The target was a lipocalin-like domain-containing protein: MREIAVDGTWTVTYFFDTDEEETSNFTGYVFTFGSDGTLTAVNGSNTVTGSWAVQDDSSNSSSDDDGNSTDDDDFIITFPVPDTNDFEDLNDDWDIVSVSANKIELTDVSGGNGGTDFLTFEKN

The starting antibody Fv, numbered sequentially along each chain: VH: EVQLVQSGAEVKKPGSSVKVSCKASGYTFTSYFMHWVRQAPGQGLEWIGEIYPGLDFTKYNQKFKDRATLTVDKSTSTAYMELSSLRSEDTAVYYCARALGRRSKRPLGVWGQGTLVTVSS VL: DIQMTQSPSSVSASVGDRVTITCKASQSIYLFLAWYQQKPGKSPKLLIDKTNILQSGVPSRFSDSGSGTDFTLTISSLQPEDFATYFCQQHFGGTVTFGGGTKVEIK

Predicted starting complex, target first:
Amino acid sequence: MREIAVDGTWTVTYFFDTDEEETSNFTGYVFTFGSDGTLTAVNGSNTVTGSWAVQDDSSNSSSDDDGNSTDDDDFIITFPVPDTNDFEDLNDDWDIVSVSANKIELTDVSGGNGGTDFLTFEKN
Amino acid sequence: EVQLVQSGAEVKKPGSSVKVSCKASGYTFTSYFMHWVRQAPGQGLEWIGEIYPGLDFTKYNQKFKDRATLTVDKSTSTAYMELSSLRSEDTAVYYCARALGRRSKRPLGVWGQGTLVTVSS
Amino acid sequence: DIQMTQSPSSVSASVGDRVTITCKASQSIYLFLAWYQQKPGKSPKLLIDKTNILQSGVPSRFSDSGSGTDFTLTISSLQPEDFATYFCQQHFGGTVTFGGGTKVEIK
Repeated sequence: MREIAVDGTWTVTYFFDTDEEETSNFTGYVFTFGSDGTLTAVNGSNTVTGSWAVQDDSSNSSSDDDGNSTDDDDFIITFPVPDTNDFEDLNDDWDIVSVSANKIELTDVSGGNGGTDFLTFEKN
Repeated sequence: EVQLVQSGAEVKKPGSSVKVSCKASGYTFTSYFMHWVRQAPGQGLEWIGEIYPGLDFTKYNQKFKDRATLTVDKSTSTAYMELSSLRSEDTAVYYCARALGRRSKRPLGVWGQGTLVTVSS
Repeated sequence: DIQMTQSPSSVSASVGDRVTITCKASQSIYLFLAWYQQKPGKSPKLLIDKTNILQSGVPSRFSDSGSGTDFTLTISSLQPEDFATYFCQQHFGGTVTFGGGTKVEIK
């Protein structure tokens, strides 16, 4: 997982936040996952810097509740920005749905009766 | 300005129910999670649950799952917390609080003034 | 559920003193911790959101440190308006849990 993410640069190609697709908020941003844990998003002269981590979730996530949580690893994203900033919406302990050399698919499931959030990065 | 204005104090008998209201203003009501938190006299804060008004999505603290019901009225931008089968241990100040961000798992940035519910025989 | 253990439960201090409050999580919550201040008879107020390190409007005498499981709120020079109860809260897990609170009394 880490080796894939640190290789090259990435674009957000899908972001669904509770009840609204917000992919367009990240148009033009190129994301770099640094091996040092930095996460940098650049769009022209705009730069937003945060952090990322992949954690083996040793909490033994309770029995799978939706069939997609067989992966115990979390993908942690943290941008230290005000709550009105679009990048704050990416802050989460994302569940990993799938990872390939050019695509990272993440989800966050709010529970049995709630919505599901989706975040997809594709390699440039 | 974001404001949360709660209904007035209530005195209830054991075994009855209470429904506390929280009228929101100054923001898009359907786009933020609303939480309910209580505080017994001299005690700490205890989370009851959350509701996302846009999808009518709810999540409860396990302790309250069988007795608490969170609802909203989108036309009046009002959230409700109903607690049934009241007992003396339910005597507390009940707060509504709006999350900071639009996503779940966010801190509680705006709080109502609180509603004292007293349960006594 | 993620348990939040807060200490001390109370402290008596003089104006100008340094006050330290600790909060321990039962598992790593990374930076997903918040601090609240509650004055007598008032609603809690969000004081610090660790995920928002650019946060403004907090007096400079308040600082926090830590990540993972161990967190500290420090008031470097206690003022009369800091007489309050302070709570930590995790916002990492699927449910919300608070620390038990620390009552700061000013003599």

All structures and outcomes described here were predicted by computation, and none was measured in an experiment.

Trial 1 combined VH R103Q with VL Y30F and F32I, and the result was a predicted loss. In the starting design, VH Arg103 of CDR-H3 formed salt bridges with target Asp17, Asp92, Asp108 and Asp117, while VL Tyr30 and Phe32 of CDR-L1 rested against target Ile76. The variant could not be placed reliably on the target. Removing a positive charge from so acidic a site was a plausible cause, but no single replacement could be blamed. The starting design remained the baseline.

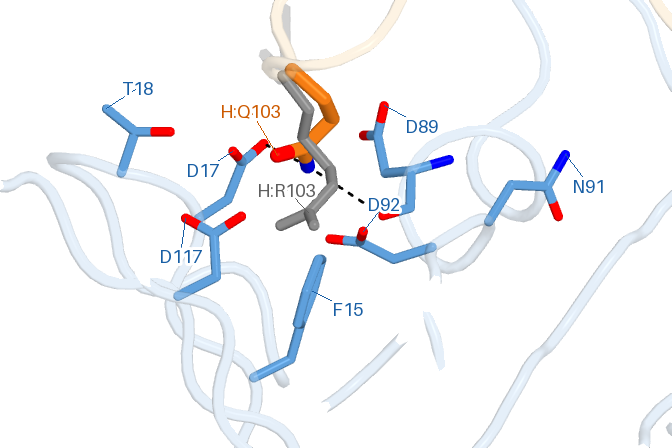
VH R103Q, with the old side chain in gray, the new one in orange and target residues, including Asp17, Asp92 and Asp117, in blue. Each close-up shows one of several predicted models, with close polar atoms joined by dashes; the text follows the consensus of the predictions, so the two can differ.

In trial 2, VL G93K was predicted to be advantageous. Glycine at this CDR-L3 position had made no lasting contact, whereas lysine formed salt bridges with target Asp74 and Asp93. Elsewhere, VL Phe32 gained contact with target Asn91, and VH Lys59 lost a hydrogen bond to the backbone of target Ser110. The new charge pairing probably explained the gain, and this variant became the baseline.

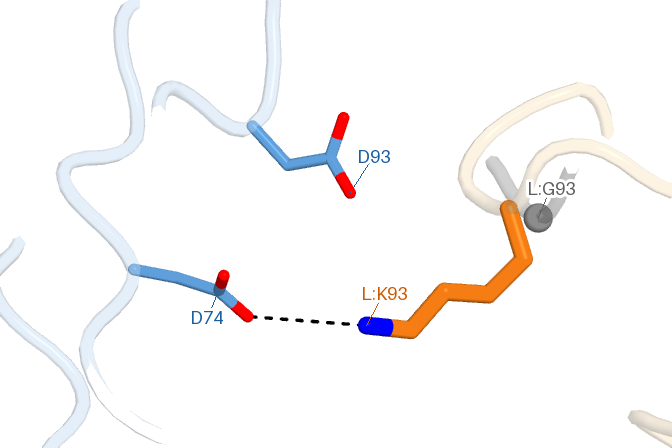
VL G93K beside target Asp74 and Asp93.

Trial 3, VL I53F in CDR-L2, was predicted to be tolerated, with no clear change. Isoleucine lay against target Pro80 and Pro82, and phenylalanine touched Val81 as well. Covering a little more of this nonpolar loop apparently added little, so the baseline kept isoleucine.

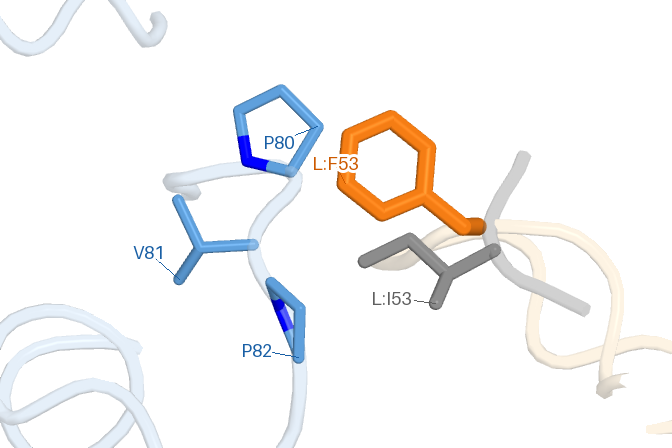
VL I53F with target Pro80, Val81 and Pro82.

VH R103K, in trial 4, left the prediction about level. Lysine preserved the salt bridges to target Asp17, Asp92 and Asp117, although it gave up the one to Asp108, the packing against Trp94 and the hydrogen bonds to the target backbone. This suggested that a positive charge on a long side chain mattered more than the particular bonding pattern of arginine. The replacement was not carried forward.

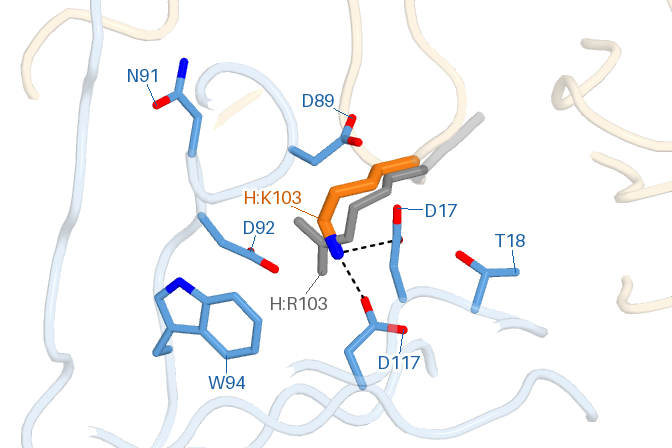
VH R103K among target residues including Asp17, Asp92, Trp94 and Asp117.

Trial 5 brought together VH F57L, VH R103W and VL F32S, for a large predicted loss. In the baseline, VH Phe57 of CDR-H2 lay along target Ser110, Asn113 and Gly114, VH Arg103 occupied the aspartate cluster, and VL Phe32 covered target Ile76, Thr78, Asn91 and Asp92. No dependable binding arrangement emerged for the variant. Tryptophan lacks arginine's charge and serine lacks phenylalanine's broad surface, so either might have contributed, but the trial could not separate the replacements. All were dropped.

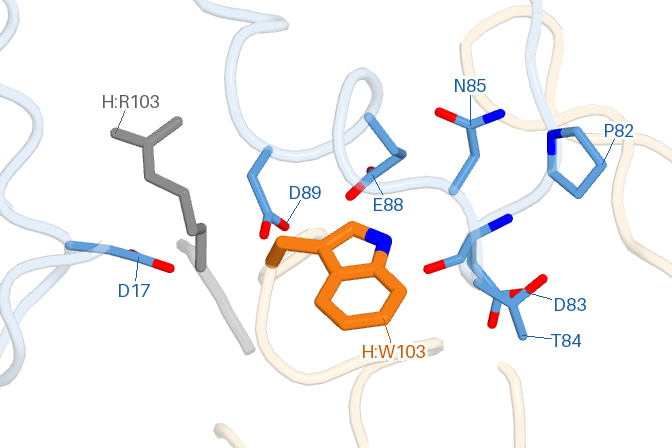
VH R103W, with the variant laid onto the earlier design's pose, near target Asp17, Asp83, Glu88 and Asp89.

Trial 6 made VH F57L alone and gave a predicted gain. Leucine kept the ring's contact with target Asn113 and exchanged Ser110 and Gly114 for Gly115. Next to it, VH Thr58 gained a main-chain hydrogen bond with the backbone of target Gly112. A smaller nonpolar side chain may have let this glycine-rich loop settle closer to CDR-H2. Leucine entered the baseline, and the result pointed toward the other replacements as the trouble in trial 5.

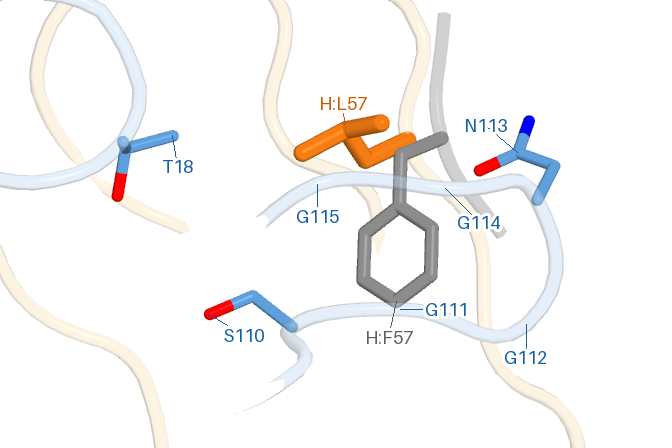
VH F57L alongside target Thr18 and the loop from Ser110 to Gly115.

The replacement in trial 7, VH D56G, was predicted to be neutral. This CDR-H2 residue bonded to target Asn113 through its backbone, which glycine could also do. VH Thr58 changed how it hydrogen-bonded to the same asparagine. The aspartate side chain seemed dispensable, but without a gain the baseline stayed as it was.

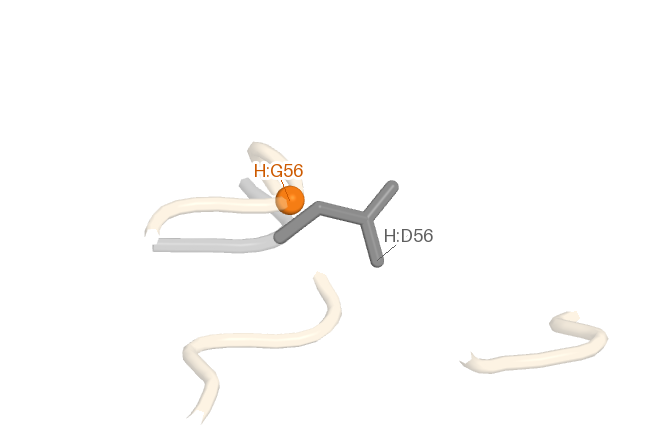
VH D56G, with no target residue near enough to be drawn.

Trial 8 applied VL K93G, which was predicted to be damaging. Returning to glycine removed the salt bridges with target Asp74 and Asp93, and VH Leu57 also lost its contact with target Asn113. The reversal supported the reading of trial 2, that these acidic residues favored a positive partner. Lysine was retained.

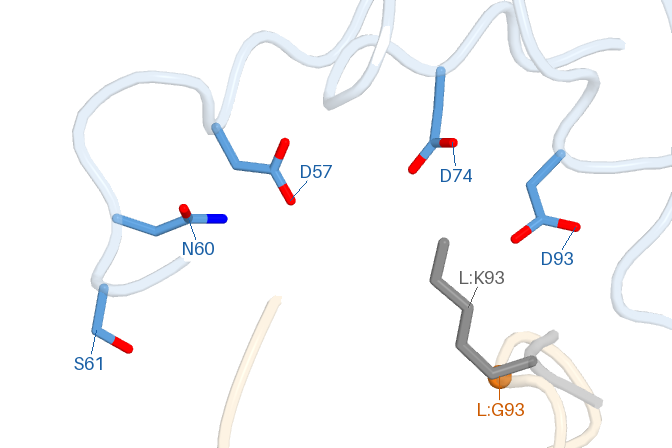
VL K93G with target residues including Asp57, Asp74 and Asp93.

A predicted loss followed VL Y30G in trial 9. Tyrosine had hydrogen-bonded to target Gln55 and leaned against both Gln55 and Ile76, while glycine made no persistent contact. These strand residues probably benefited from being covered by a large side chain. Because ring and hydroxyl disappeared together, their contributions could not be told apart. The baseline kept tyrosine.

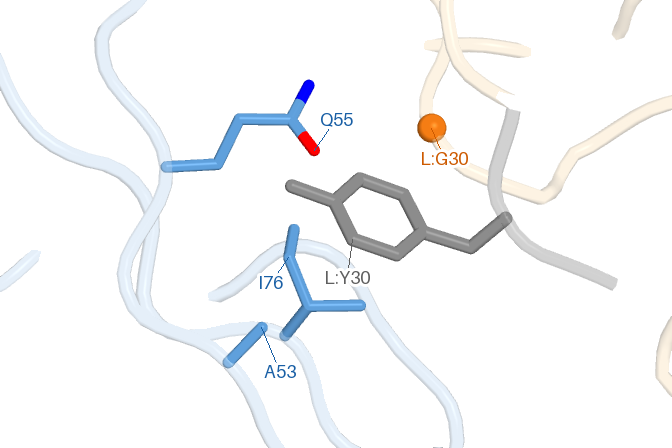
VL Y30G facing target Ala53, Gln55 and Ile76.

Trial 10 repeated VL I53F on the current baseline, and again it was predicted to be tolerated without benefit. Here isoleucine only grazed target Pro80, Val81 and Pro82, and phenylalanine just brushed Pro80 and Val81. The position appeared peripheral enough to accept either nonpolar side chain, and isoleucine stayed.

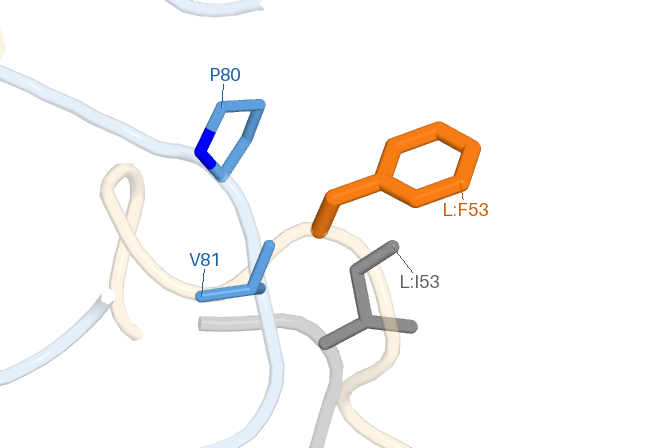
VL I53F near target Pro80 and Val81.

In trial 11, VH L57K produced a predicted loss. Where leucine had touched target Asn113 and Gly115, lysine lay against Ser110, Gly114 and Gly115 and hydrogen-bonded to Ser110. However, the backbone bond between VH Thr58 and target Gly112 disappeared. That bond accompanied leucine but neither phenylalanine nor lysine, so the fit of the loop may have counted for more than a new side-chain bond. The added charge also found no acidic partner. Leucine was kept.

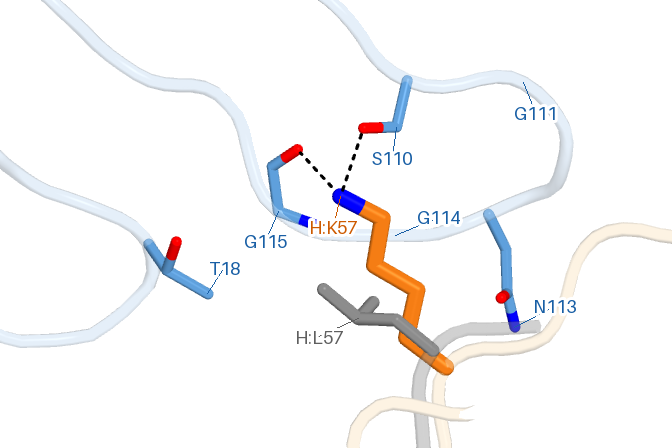
VH L57K with target residues including Ser110, Asn113, Gly114 and Gly115.

Trial 12 joined VL Y30K, L31Y and F92L, a combination predicted to be damaging. VL Lys30 traded tyrosine's contacts with target Gln55 and Ile76 for salt bridges to Asp57, Asp74 and Asp93. VL Tyr31, like the leucine before it, made only glancing contact, and VL Leu92 in CDR-L3 held on to target Asp93 but lost Ile76. VH Arg98 and Arg102 gained salt bridges too, yet VL Lys93 lost its bridge to target Asp74, and CDR-H2 lost contacts with the glycine-rich loop. Possibly the neighboring lysines competed, and the added ion pairs could not make up for uncovering target Ile76. The individual effects were unresolved, and the baseline stood.

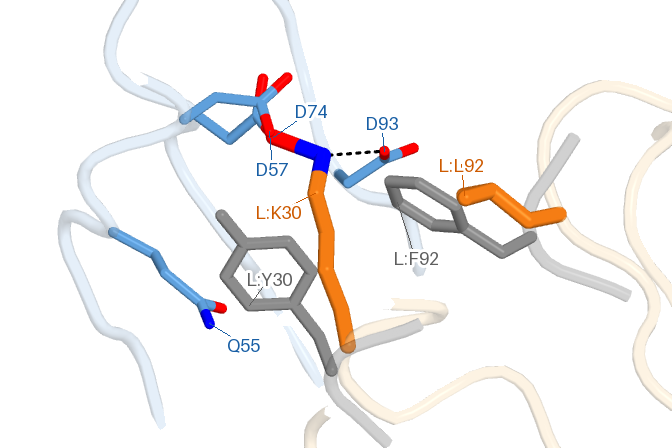
VL Y30K and F92L, with the old binder laid onto the new pose, beside target Gln55, Asp57, Asp74 and Asp93.

VL T51F, in trial 13, was predicted to be advantageous. Threonine at this CDR-L2 position had only skimmed target Phe79, Pro80 and Asn91, and phenylalanine made no consistent contact at all. The contacts therefore did not explain the gain. The variant became the baseline.

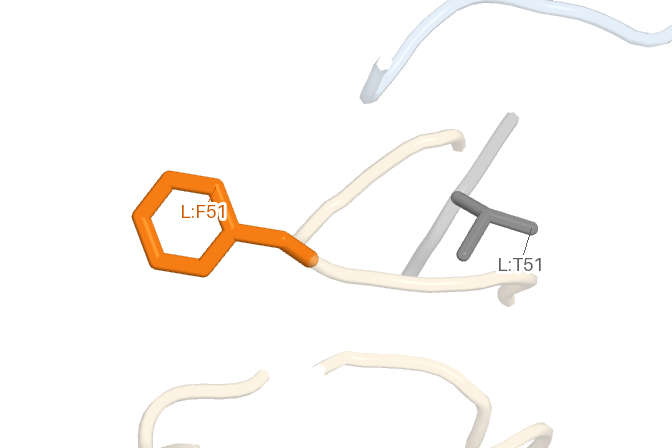
VL T51F, with the old binder laid onto the new pose and no target residue close enough to be drawn.

Trial 14 introduced VH R103G and came out as a predicted loss. Glycine hardly reached target Asp17 and Thr18, and arginine's salt bridges into the aspartate cluster were gone. VH Arg106 picked up a salt bridge with target Asp89 but lost its hydrogen bonds to the backbone of Glu88 and Asn91. Set beside the tolerated lysine of trial 4, this suggested that the site needed a long, positive side chain. Arginine remained.

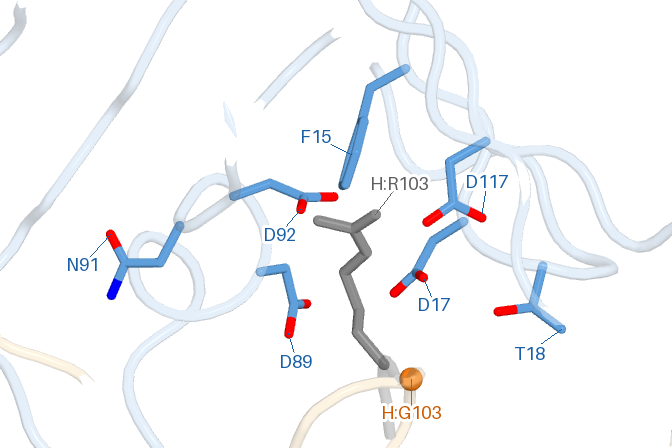
VH R103G amid target residues including Asp17, Asp89, Asp92 and Asp117.

In trial 15, VL F32N was predicted to be severely damaging. Phenylalanine had pressed against target Thr78 and Asn91, whereas the smaller, polar asparagine found no stable partner. The changes spread: VL Lys93 lost its bridge to target Asp93, VH Thr58 lost its backbone bond to target Asn113, and VH Arg102 switched from target Glu20 to Asp89. The ring may thus have helped seat the whole Fv, and it stayed in the baseline.

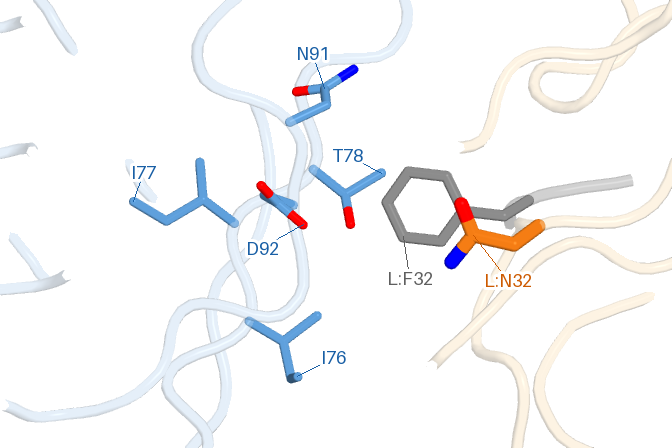
VL F32N with target Ile76, Ile77, Thr78, Asn91 and Asp92.

Trial 16, VH F33S in CDR-H1, brought a large predicted loss. Phenylalanine had only a slight contact with target Ser110, and serine had no steady one, so direct contacts explained little. Meanwhile, VH Arg103 shifted from target Asp89 and Asp92 toward Thr18 and Asp19. One inference was that the ring helped hold CDR-H3 in position, which would make it important despite its small footprint. Phenylalanine was retained.

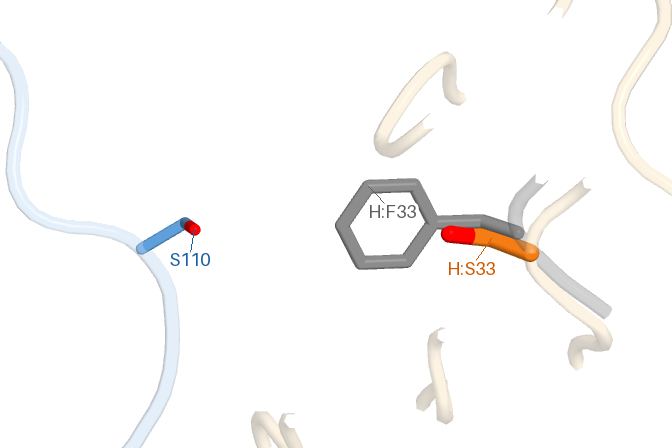
VH F33S near target Ser110.

Trial 17 combined VH L108F with VL Y30F and F51A, for a predicted gain. VH residue 108, in CDR-H3, made no lasting target contact in either form. VL Phe30 gave up the hydrogen bond to target Gln55 but lay against Ala53, Gln55 and Ile76, suggesting that the hydroxyl was dispensable here. VL Ala51 met target Pro80, which phenylalanine had not, and the adjacent VL Lys50 gained a hydrogen bond to the backbone of target Val81 and contact with Glu88. VH Arg103 lost its packing against target Asp117 while keeping the salt bridge. Alanine may have let CDR-L2 approach more closely, although no replacement could be credited alone. All three were carried forward.

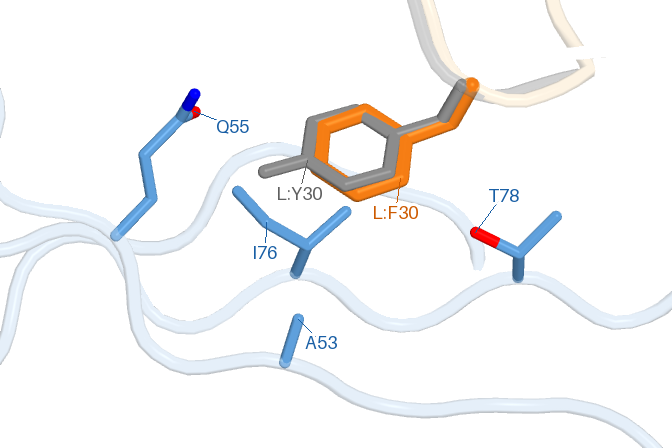
VL Y30F with target Ala53, Gln55, Ile76 and Thr78.

That variant was the best overall and represented a large predicted gain over the start, with a confidently modelled interface. It carried VH F57L and L108F together with VL Y30F, T51A and G93K.

Its sequence: VH: EVQLVQSGAEVKKPGSSVKVSCKASGYTFTSYFMHWVRQAPGQGLEWIGEIYPGLDLTKYNQKFKDRATLTVDKSTSTAYMELSSLRSEDTAVYYCARALGRRSKRPFGVWGQGTLVTVSS VL: DIQMTQSPSSVSASVGDRVTITCKASQSIFLFLAWYQQKPGKSPKLLIDKANILQSGVPSRFSDSGSGTDFTLTISSLQPEDFATYFCQQHFKGTVTFGGGTKVEIK

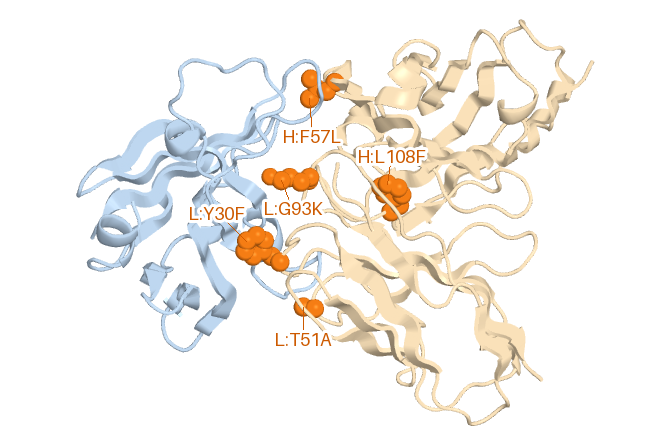
The whole final complex, with the target in pale blue, the binder in pale orange and the side chains that differ from the start as orange spheres.

Against this acidic target, the predictions favored long, positive side chains placed where they could reach carboxylates. These were arginine or lysine at VH 103, for the cluster around target Asp17, Asp92 and Asp117, and lysine at VL 93, for target Asp74 and Asp93. VH Arg102, Lys105 and Arg106 and VL Lys50 supplied further salt bridges, though they were never varied.

The predictions also favored aromatic rings at VL 30 and 32, over the target surface around Gln55, Ile76 and Thr78, and phenylalanine at VH 33, perhaps as internal support. Leucine at VH 57 suited the target's glycine-rich loop best among the residues tried. VH 56 and VL 53 were permissive, while VL 51 followed no simple size rule. The changes to avoid were stripping the charge from VH 103 or VL 93, replacing those rings with glycine or small polar residues, and adding lysine at the expense of existing packing or backbone hydrogen bonds.